Designing a minibinder against a Rubrobacter HigA antidote protein

The target is a HigA family addiction module antidote protein from Rubrobacter.

Target sequence: MSAEERVYPPVHPGEVLRQEWLEPLEMNPNRLAKALGVDRQNVYEIVHGRRAVSADMALRLGRWSGMRPGFWLGLQADYDLQMAEWERGDEIAEQVEPLVTAG

Starting binder sequence: SEILRELARGRARRAEERIEHLRLDDEVEEELERHRRAVAENPGRVEIAAQLSVFVTEVEKLNAEERARAQ

This is the structural model for those sequences.
């Protein structure tokens, strides 16, 4: 459950893959999975935001899409960070004092 | 190469169309202008256009959250 009943989740790399590549190219997840050399379930779950983009998948997507692998991995990291901030951000802020302000 | 440039241009155009319907505070406007400048300086670069599109998607989600809370 997301903090404060968030209605719109952070941007997942699968959402970007769908909107910016699959839809404009009129390509379905099955054809992409074949192009990437992976199981179609893997791609399907990424597109629906249920599976993270791993380093391996970032390399495959990078080569296929013409993007640096860090583009895909960065989107995943941003998504994970935003989810963690919503779930635990206030708790962590109470537990951890910044080094600079401690002086 | 030509396919990627067309994709990038279409991506940037659609992002600008999406922006027309969004509420932008000063901070968001400043960041949008940075993305616009990057696109203008790098026409046809798919990564740059994608970064703009991702930014717009995030603003759309923030606008939707604000609208939902106001109801």
């Amino acid at each position: 459950m997301s903090a404060e009943e968030r209605v719109y989740p952070p941007v997942h790399p699968g959402e970007v893959l769908r909107q910016e590549w699959l839809e404009p190219l009129e390509m379905n997840p099955n054809r992409l999975a074949k192009a990437l050399g992976v199981d179609r379930q893997n791609v399907y779950e990424i597109v629906h935001g249920r599976r993270a983009v791993s380093a391996d998948m970032a390399l495959r997507l990078g080569r296929w899409s013409g993007m640096r692998p860090g583009f895909w991995l960065g989107l995943q990291a941003d998504y994970d960070l935003q989810m963690a901030e919503w779930e635990r951000g206030d708790e962590i802020a109470e537990q951890v004092e910044p080094l600079v302000t401690a002086g | 190469s030509e396919i990627l440039r067309e994709l990038a241009r279409g991506r940037a155009r659609r992002a600008e169309e999406r922006i027309e319907h969004l509420r932008l505070d000063d901070e968001v406007e400043e960041e949008l202008e940075r993305h616009r400048r990057a696109v203008a300086e790098n026409p046809g670069r798919v990564e740059i256009a994608a970064q703009l599109s991702v930014f717009v998607t995030e603003v759309e989600k923030l606008n939707a959250e604000e609208r939902a809370r106001a109801q």

All structures and binding outcomes described here come from computation, and none has been measured.

Taking the starting binder as the reference, the best design so far, how does R18I rate as a change to binding?

Prediction: Very harmful, most likely. Arg18, in the binder's first helix, forms a salt bridge with the target's Glu20. Isoleucine cannot pair with a carboxylate, and the mutant has no reliable bound structure. Losing that charge pair is a plausible cause, and the reference stands.

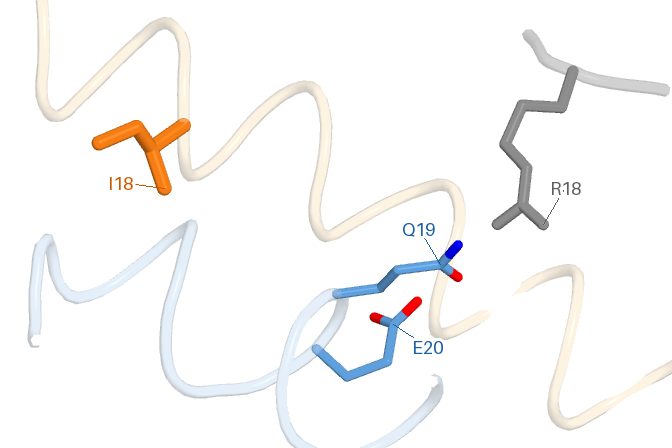
R18I overlaid on the reference pose near Gln19 and Glu20, with the old side chain gray, the new one orange and target residues blue. In every panel, a dashed line is a polar contact in that particular model; the description keeps to bonds found in a majority of the models.

True or false: L7F/V46L would cost the binder some of its predicted binding.

Prediction: False; it gains binding. In the first helix, Leu7 rests on the target's Pro24, whereas Phe7 lies against Trp21 and Leu25, a hydrophobic patch that should suit an aromatic ring. In the third helix, Val46 packs against the target's Met67, while Leu46 only grazes Ser65 and Met67. The binder's Glu27 also gains a salt bridge to the target's Arg6. Neither change can be credited alone, and the pair becomes the reference.

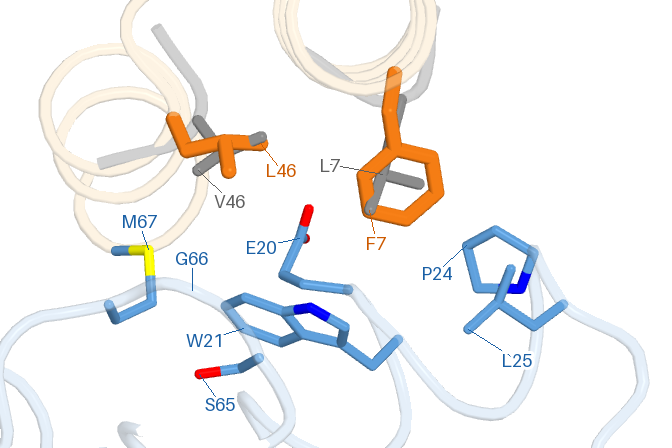
L7F/V46L with the target's Trp21, Pro24, Leu25, Ser65 and Met67.

If the reference acquires D25W, which way does binding move?

Prediction: Sharply downward, most likely. Asp25, in the loop after the binder's first helix, pairs with the target's Arg6. Tryptophan replaces a small acid with a bulky neutral ring, and no dependable complex emerges. The cause could be the lost charge or a disturbed loop.

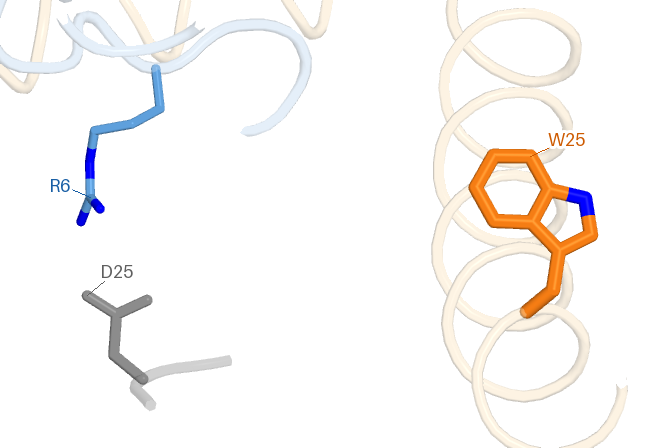
D25W overlaid on the reference pose beside the target's Arg6.

How does E58Q rate as a modification to binding?

Prediction: Beneficial, most likely. Glu58, in the third helix, packs against the target's Tyr8, and Gln58 does the same, while the binder's Glu31 loses its hydrogen bond to that tyrosine. These contacts do not explain the gain, though a neutral amide may be easier to bury than an acid. E58Q joins the reference.

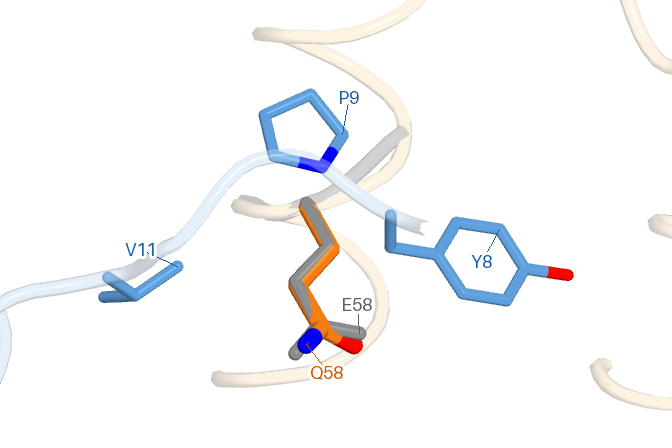
E58Q with the target's Tyr8, Pro9 and Val11.

True or false: F7W/L62K would weaken modelled binding.

Prediction: True, binding is lost. Trp7 keeps the target's Leu25 but trades Trp21 for Pro24. In the third helix, Leu62 covers the target's Tyr8 and Pro9, while Lys62 reaches only Tyr8. Three binder residues also lose their target partners: Arg14 leaves Pro24, Asp25 leaves Arg6, and Ser53 stops packing on Glu20. Either change could be responsible, and neither is kept.

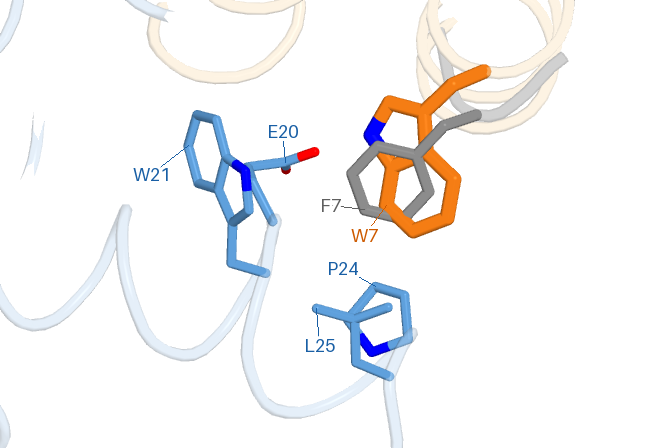
F7W, from F7W/L62K, with the target's Glu20, Trp21, Pro24 and Leu25.

Suppose the reference takes on V28E/F55V. Where does binding go?

Prediction: Far downward, most likely. Val28, in the second helix, only brushes the target's Arg6 and Tyr8; Glu28 packs on both and forms a salt bridge with Arg6. In the third helix, however, Val55 loses the contact that Phe55 makes with Tyr8. The binder's Glu31 gains packing on Tyr8, while its Arg14 and Glu65 leave the target's Pro24 and Pro9. The missing ring may outweigh the new charge pair, although this mutant cannot separate them.

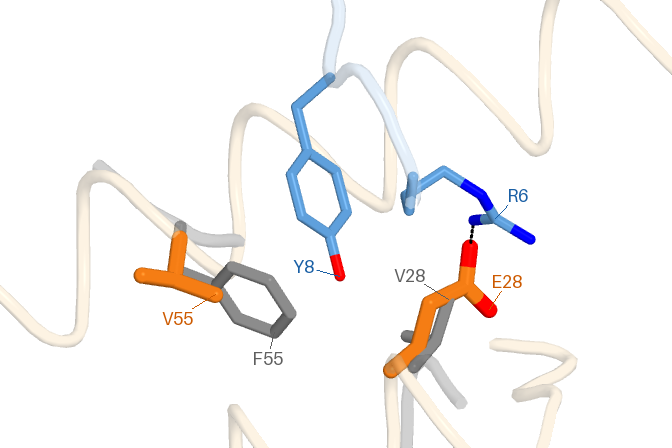
V28E/F55V with the target's Arg6 and Tyr8.

How should D25V be rated for binding?

Prediction: Very harmful, most likely. The binder's loop again gives up its salt bridge to the target's Arg6, and no convincing bound arrangement is found. Valine is much smaller than tryptophan, so bulk alone is unlikely to explain both results.

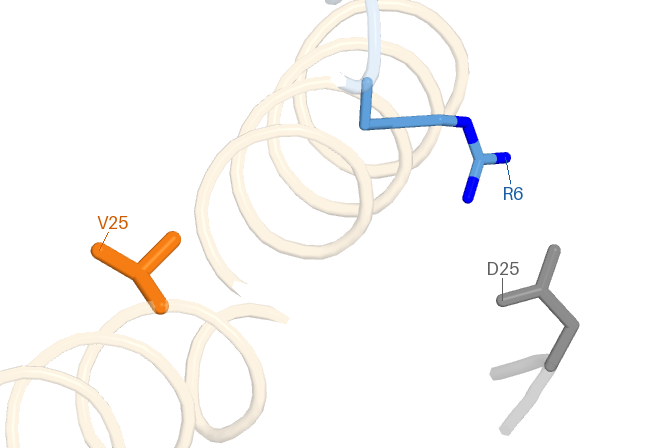
D25V overlaid on the reference pose beside the target's Arg6.

True or false: F7W/K61E would take away some predicted binding.

Prediction: True, and the loss is large. Lys61, in the third helix, lies across the target's Pro9 and Val11 and forms a salt bridge with Glu15. Glu61 would set one acid against another, while Trp7 enlarges the ring that meets the target's Trp21 and Leu25. The mutant has no trustworthy pose. Repulsion is a reasonable suspect, but its effect is not isolated from that of F7W.

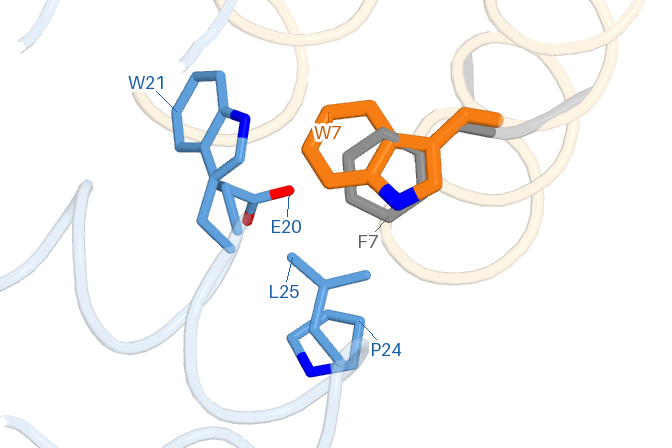
F7W, from F7W/K61E, overlaid on the reference pose near the target's Trp21, Pro24 and Leu25.

Were the reference to acquire R11M, in which direction would binding move?

Prediction: Strongly upward, most likely. Arg11, in the first helix, packs against the target's Glu20 and Trp21, with both a salt bridge and a backbone hydrogen bond to Glu20. Met11 keeps only the packing. The binder's Arg14 now forms a salt bridge with Glu20, and its Leu46 gains contact with the target's Trp21 and Gly66. A flexible nonpolar side chain apparently fits better beside Trp21, with a neighbour supplying the charge. R11M is carried forward.

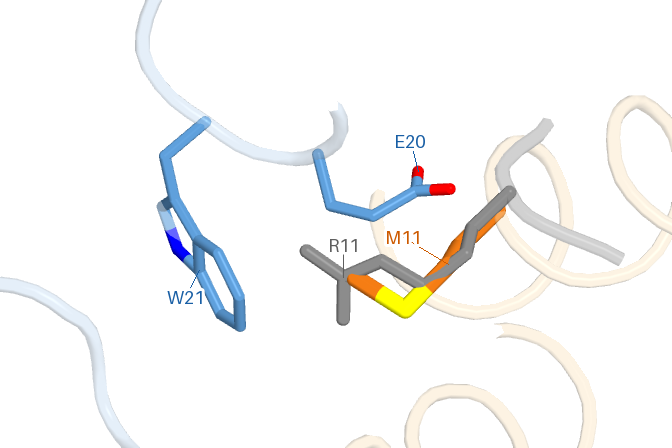
R11M with the target's Glu20 and Trp21.

How does E31R rate as a change to binding?

Prediction: Neutral, most likely. Glu31, in the second helix, hardly reaches the target's Tyr8, while Arg31 packs against it. Neither the added contact nor the reversed charge makes a clear difference, suggesting a peripheral position. The reference keeps Glu31.

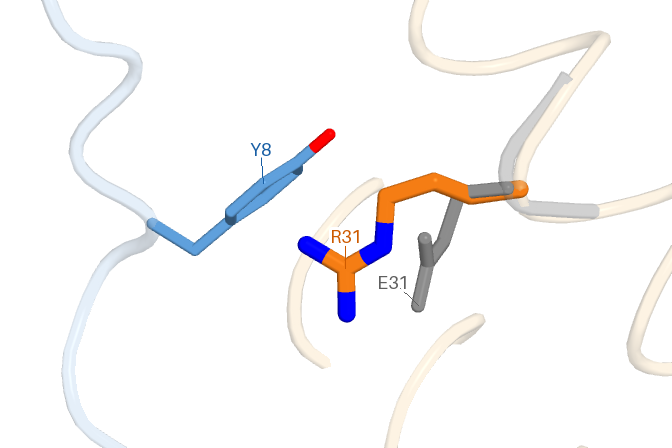
E31R beside the target's Tyr8.

True or false: E47H would reduce modelled binding.

Prediction: False; binding is retained at about the same level. Glu47, in the third helix, packs on the target's Met67 and pairs with Arg68. His47 keeps the packing without the salt bridge, and the binder's Glu27 gains a hydrogen bond to the backbone of the target's Arg6. The Arg68 pairing seems dispensable, but with no clear gain the reference stays.

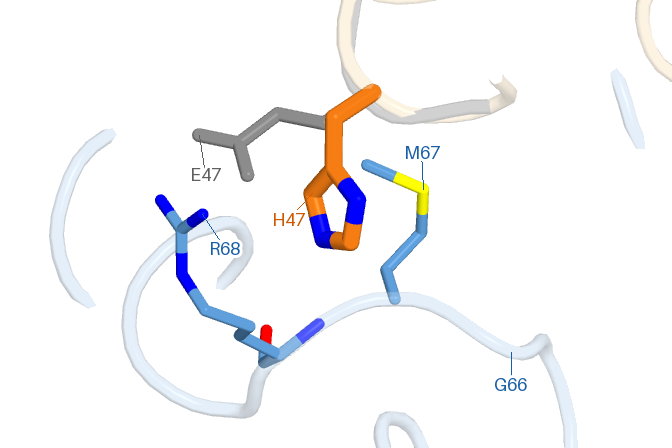
E47H with the target's Gly66, Met67 and Arg68.

Imagine the reference with F7D. Which way does binding shift?

Prediction: Steeply downward, most likely. Phe7 covers the target's Trp21 and Leu25, whereas Asp7 makes no lasting contact. The binder's Leu46 also leaves the target's Trp21 and Gly66, and its Ala50 leaves Met67, although its Thr57 gains packing on Glu15. A short acid is a poor match for this hydrophobic patch, and the neighbouring packing seems to depend on the ring.

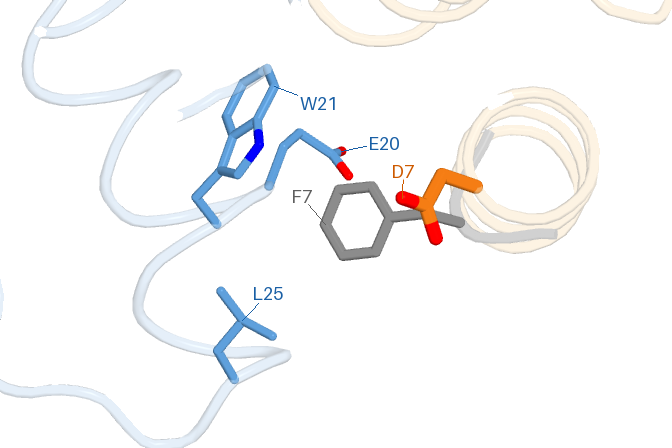
F7D with the target's Glu20, Trp21 and Leu25.

What rating does F55N earn as a change to binding?

Prediction: Very harmful, most likely. Phe55 packs against the target's Tyr8. With Asn55 the binder docks differently, and the new side chain only skims the target's Ser65, Gly66 and Met67. This single change suggests that the ring helps hold the binder in its orientation, which also fits the result for V28E/F55V.

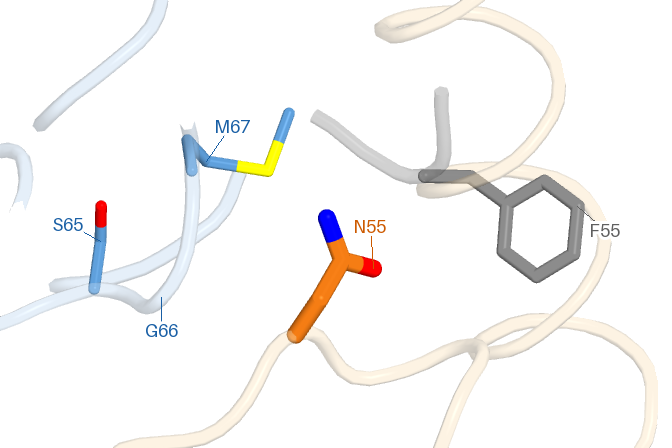
F55N near the target's Ser65, Gly66 and Met67, with the old binder laid onto the new pose.

True or false: A50Y would cost the binder predicted binding.

Prediction: True, a great deal is lost. Ala50, in the third helix, fits against the target's Met67 and Phe71; Tyr50 meets Val16 and Phe71 instead. The binder's Val54 and Gln58 gain contacts with the target's Val11 and Pro9, but its Met11, Arg14 and Leu46 lose their packing on the target's Trp21, Pro24 and Gly66, respectively. The large ring probably wedges this side of the interface open.

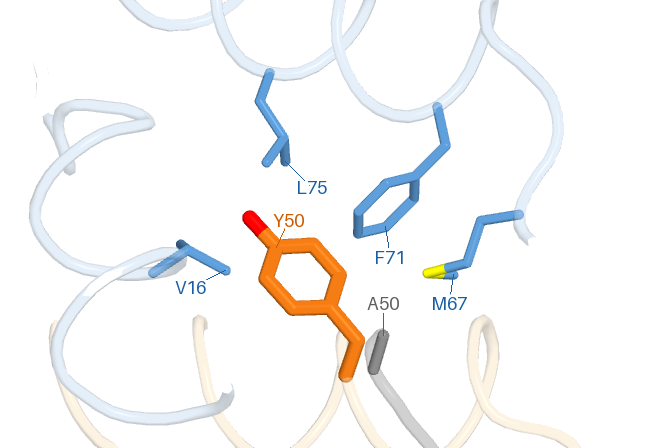
A50Y with the target's Val16, Met67, Phe71 and Leu75.

If D25R is added to the reference, where does binding head?

Prediction: Far downward, most likely, with no reliable bound structure. In the current reference, the binder's Asp25 has no persistent target contact, so a broken salt bridge cannot be the whole explanation. Since tryptophan, valine and arginine all fare badly, aspartate may support the shape of the binder's loop or provide a favorable charge near the target's Arg6.

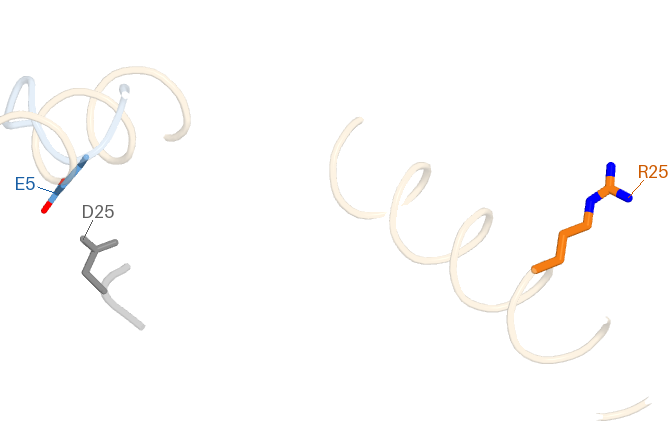
D25R overlaid on the reference pose near the target's Glu5.

How does L4H/E31D rate as a modification to binding?

Prediction: Neutral, most likely. In the first helix, Leu4 grazes the target's Ser65, and His4 similarly grazes Gly66. Asp31 replaces the faint contact of Glu31 with packing and a hydrogen bond to the target's Tyr8. As with E31R, closer contact here comes with no clear benefit, and the reference is unchanged.

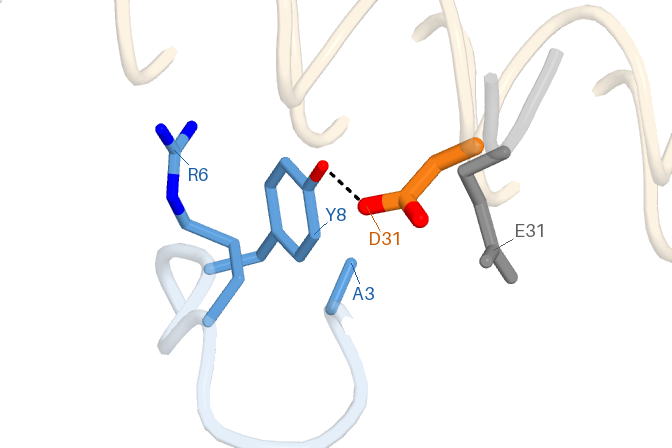
E31D, from L4H/E31D, with the target's Ala3, Arg6 and Tyr8.

True or false: V54A would lower modelled binding.

Prediction: True, and by a wide margin. Val54, in the third helix, packs against the target's Val16 and Leu75, while Ala54 scarcely reaches Val11 and Val16. The binder's Ala50 also loses the target's Met67. New contacts from the binder's Glu47, Thr57 and Gln58 to the target's Phe71, Glu15 and Pro9 do not compensate. Removing two methyl groups probably leaves a hydrophobic hollow underfilled.

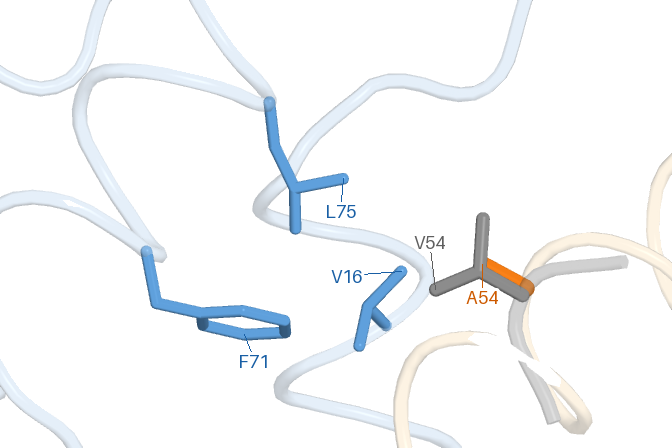
V54A with the target's Val16, Phe71 and Leu75.

In a reference carrying R18L/L62K, which direction would binding take?

Prediction: Downward, most likely. Arg18 hydrogen-bonds to the target's Gln19 and pairs with Glu20, and Leu18 keeps neither contact. Lys62 preserves the packing of Leu62 on the target's Tyr8 and Pro9. The contacts and the earlier R18I result point toward position 18, though Lys62 may contribute. Both changes are dropped.

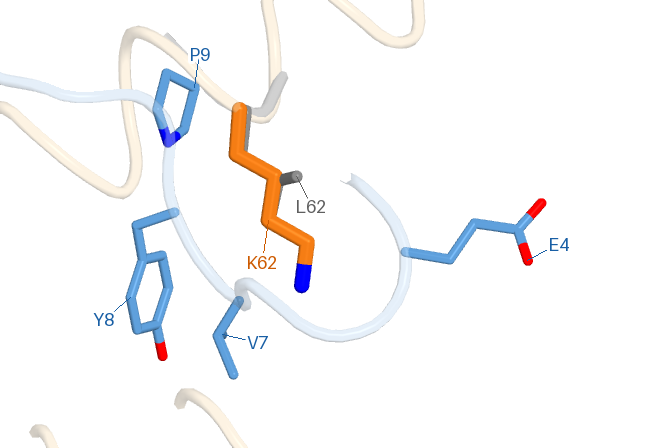
L62K, from R18L/L62K, with the target's Glu4, Val7, Tyr8 and Pro9.

How should F7W/L62E be rated for binding?

Prediction: Very harmful, most likely. Trp7 keeps the target's Trp21 and Leu25 and adds Pro24. Glu62 exchanges the packing of Leu62 on the target's Tyr8 and Pro9 for a salt bridge with Arg6, and the binder's Ala50 loses the target's Met67. The lost nonpolar cover may matter more than the new charge pair, but F7W is never tested alone, so its share is unknown. The reference stands.

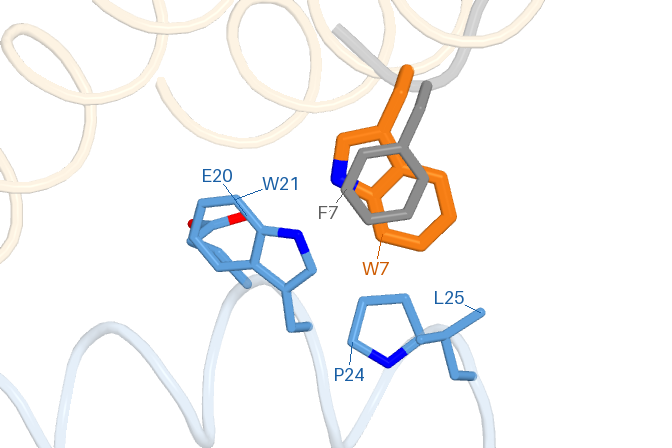
F7W, from F7W/L62E, with the target's Glu20, Trp21, Pro24 and Leu25.

The best design overall carries L7F/R11M/V46L/E58Q. It is predicted to bind far better than the starting binder, and its interface is modelled with confidence.

Final binder sequence: SEILREFARGMARRAEERIEHLRLDDEVEEELERHRRAVAENPGRLEIAAQLSVFVTQVEKLNAEERARAQ

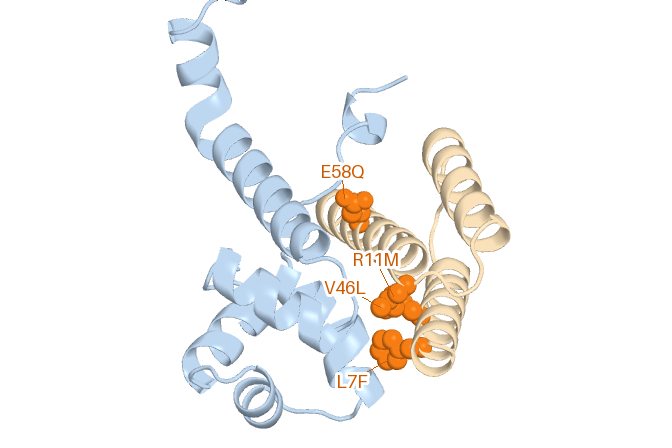
The final complex, with the target pale blue, the binder pale orange and the side chains that differ from the start as orange spheres.

What does this target want from a binder? The predictions favor close nonpolar packing from the first and third helices. The binder's Phe7, Met11 and Leu46 gather around the target's Trp21. Position 50 favors a small side chain against the target's Met67 and Phe71, while position 54 needs the bulk of valine against Val16 and Leu75. Around the target's Tyr8 and Pro9, the favored binder residues are aromatic Phe55, neutral Gln58 and, less certainly, hydrophobic Leu62.

The modelled interface also favors positive charge facing the target's acids, with the binder's Arg14 and Arg18 at Glu20 and its Lys61 at Glu15. Aspartate is worth keeping at binder position 25, whereas positions 31 and 47, and probably 4, tolerate the substitutions tried.

The predictions argue against an acid at binder position 7, a large ring at 50, smaller side chains at 54 or 55, and nonpolar replacements at 18. Tryptophan at 7 and charge at 62 or reversed charge at 61 appear only in losing pairs and merit caution. An extra salt bridge does not ensure better predicted binding, especially when hydrophobic packing is given up alongside it.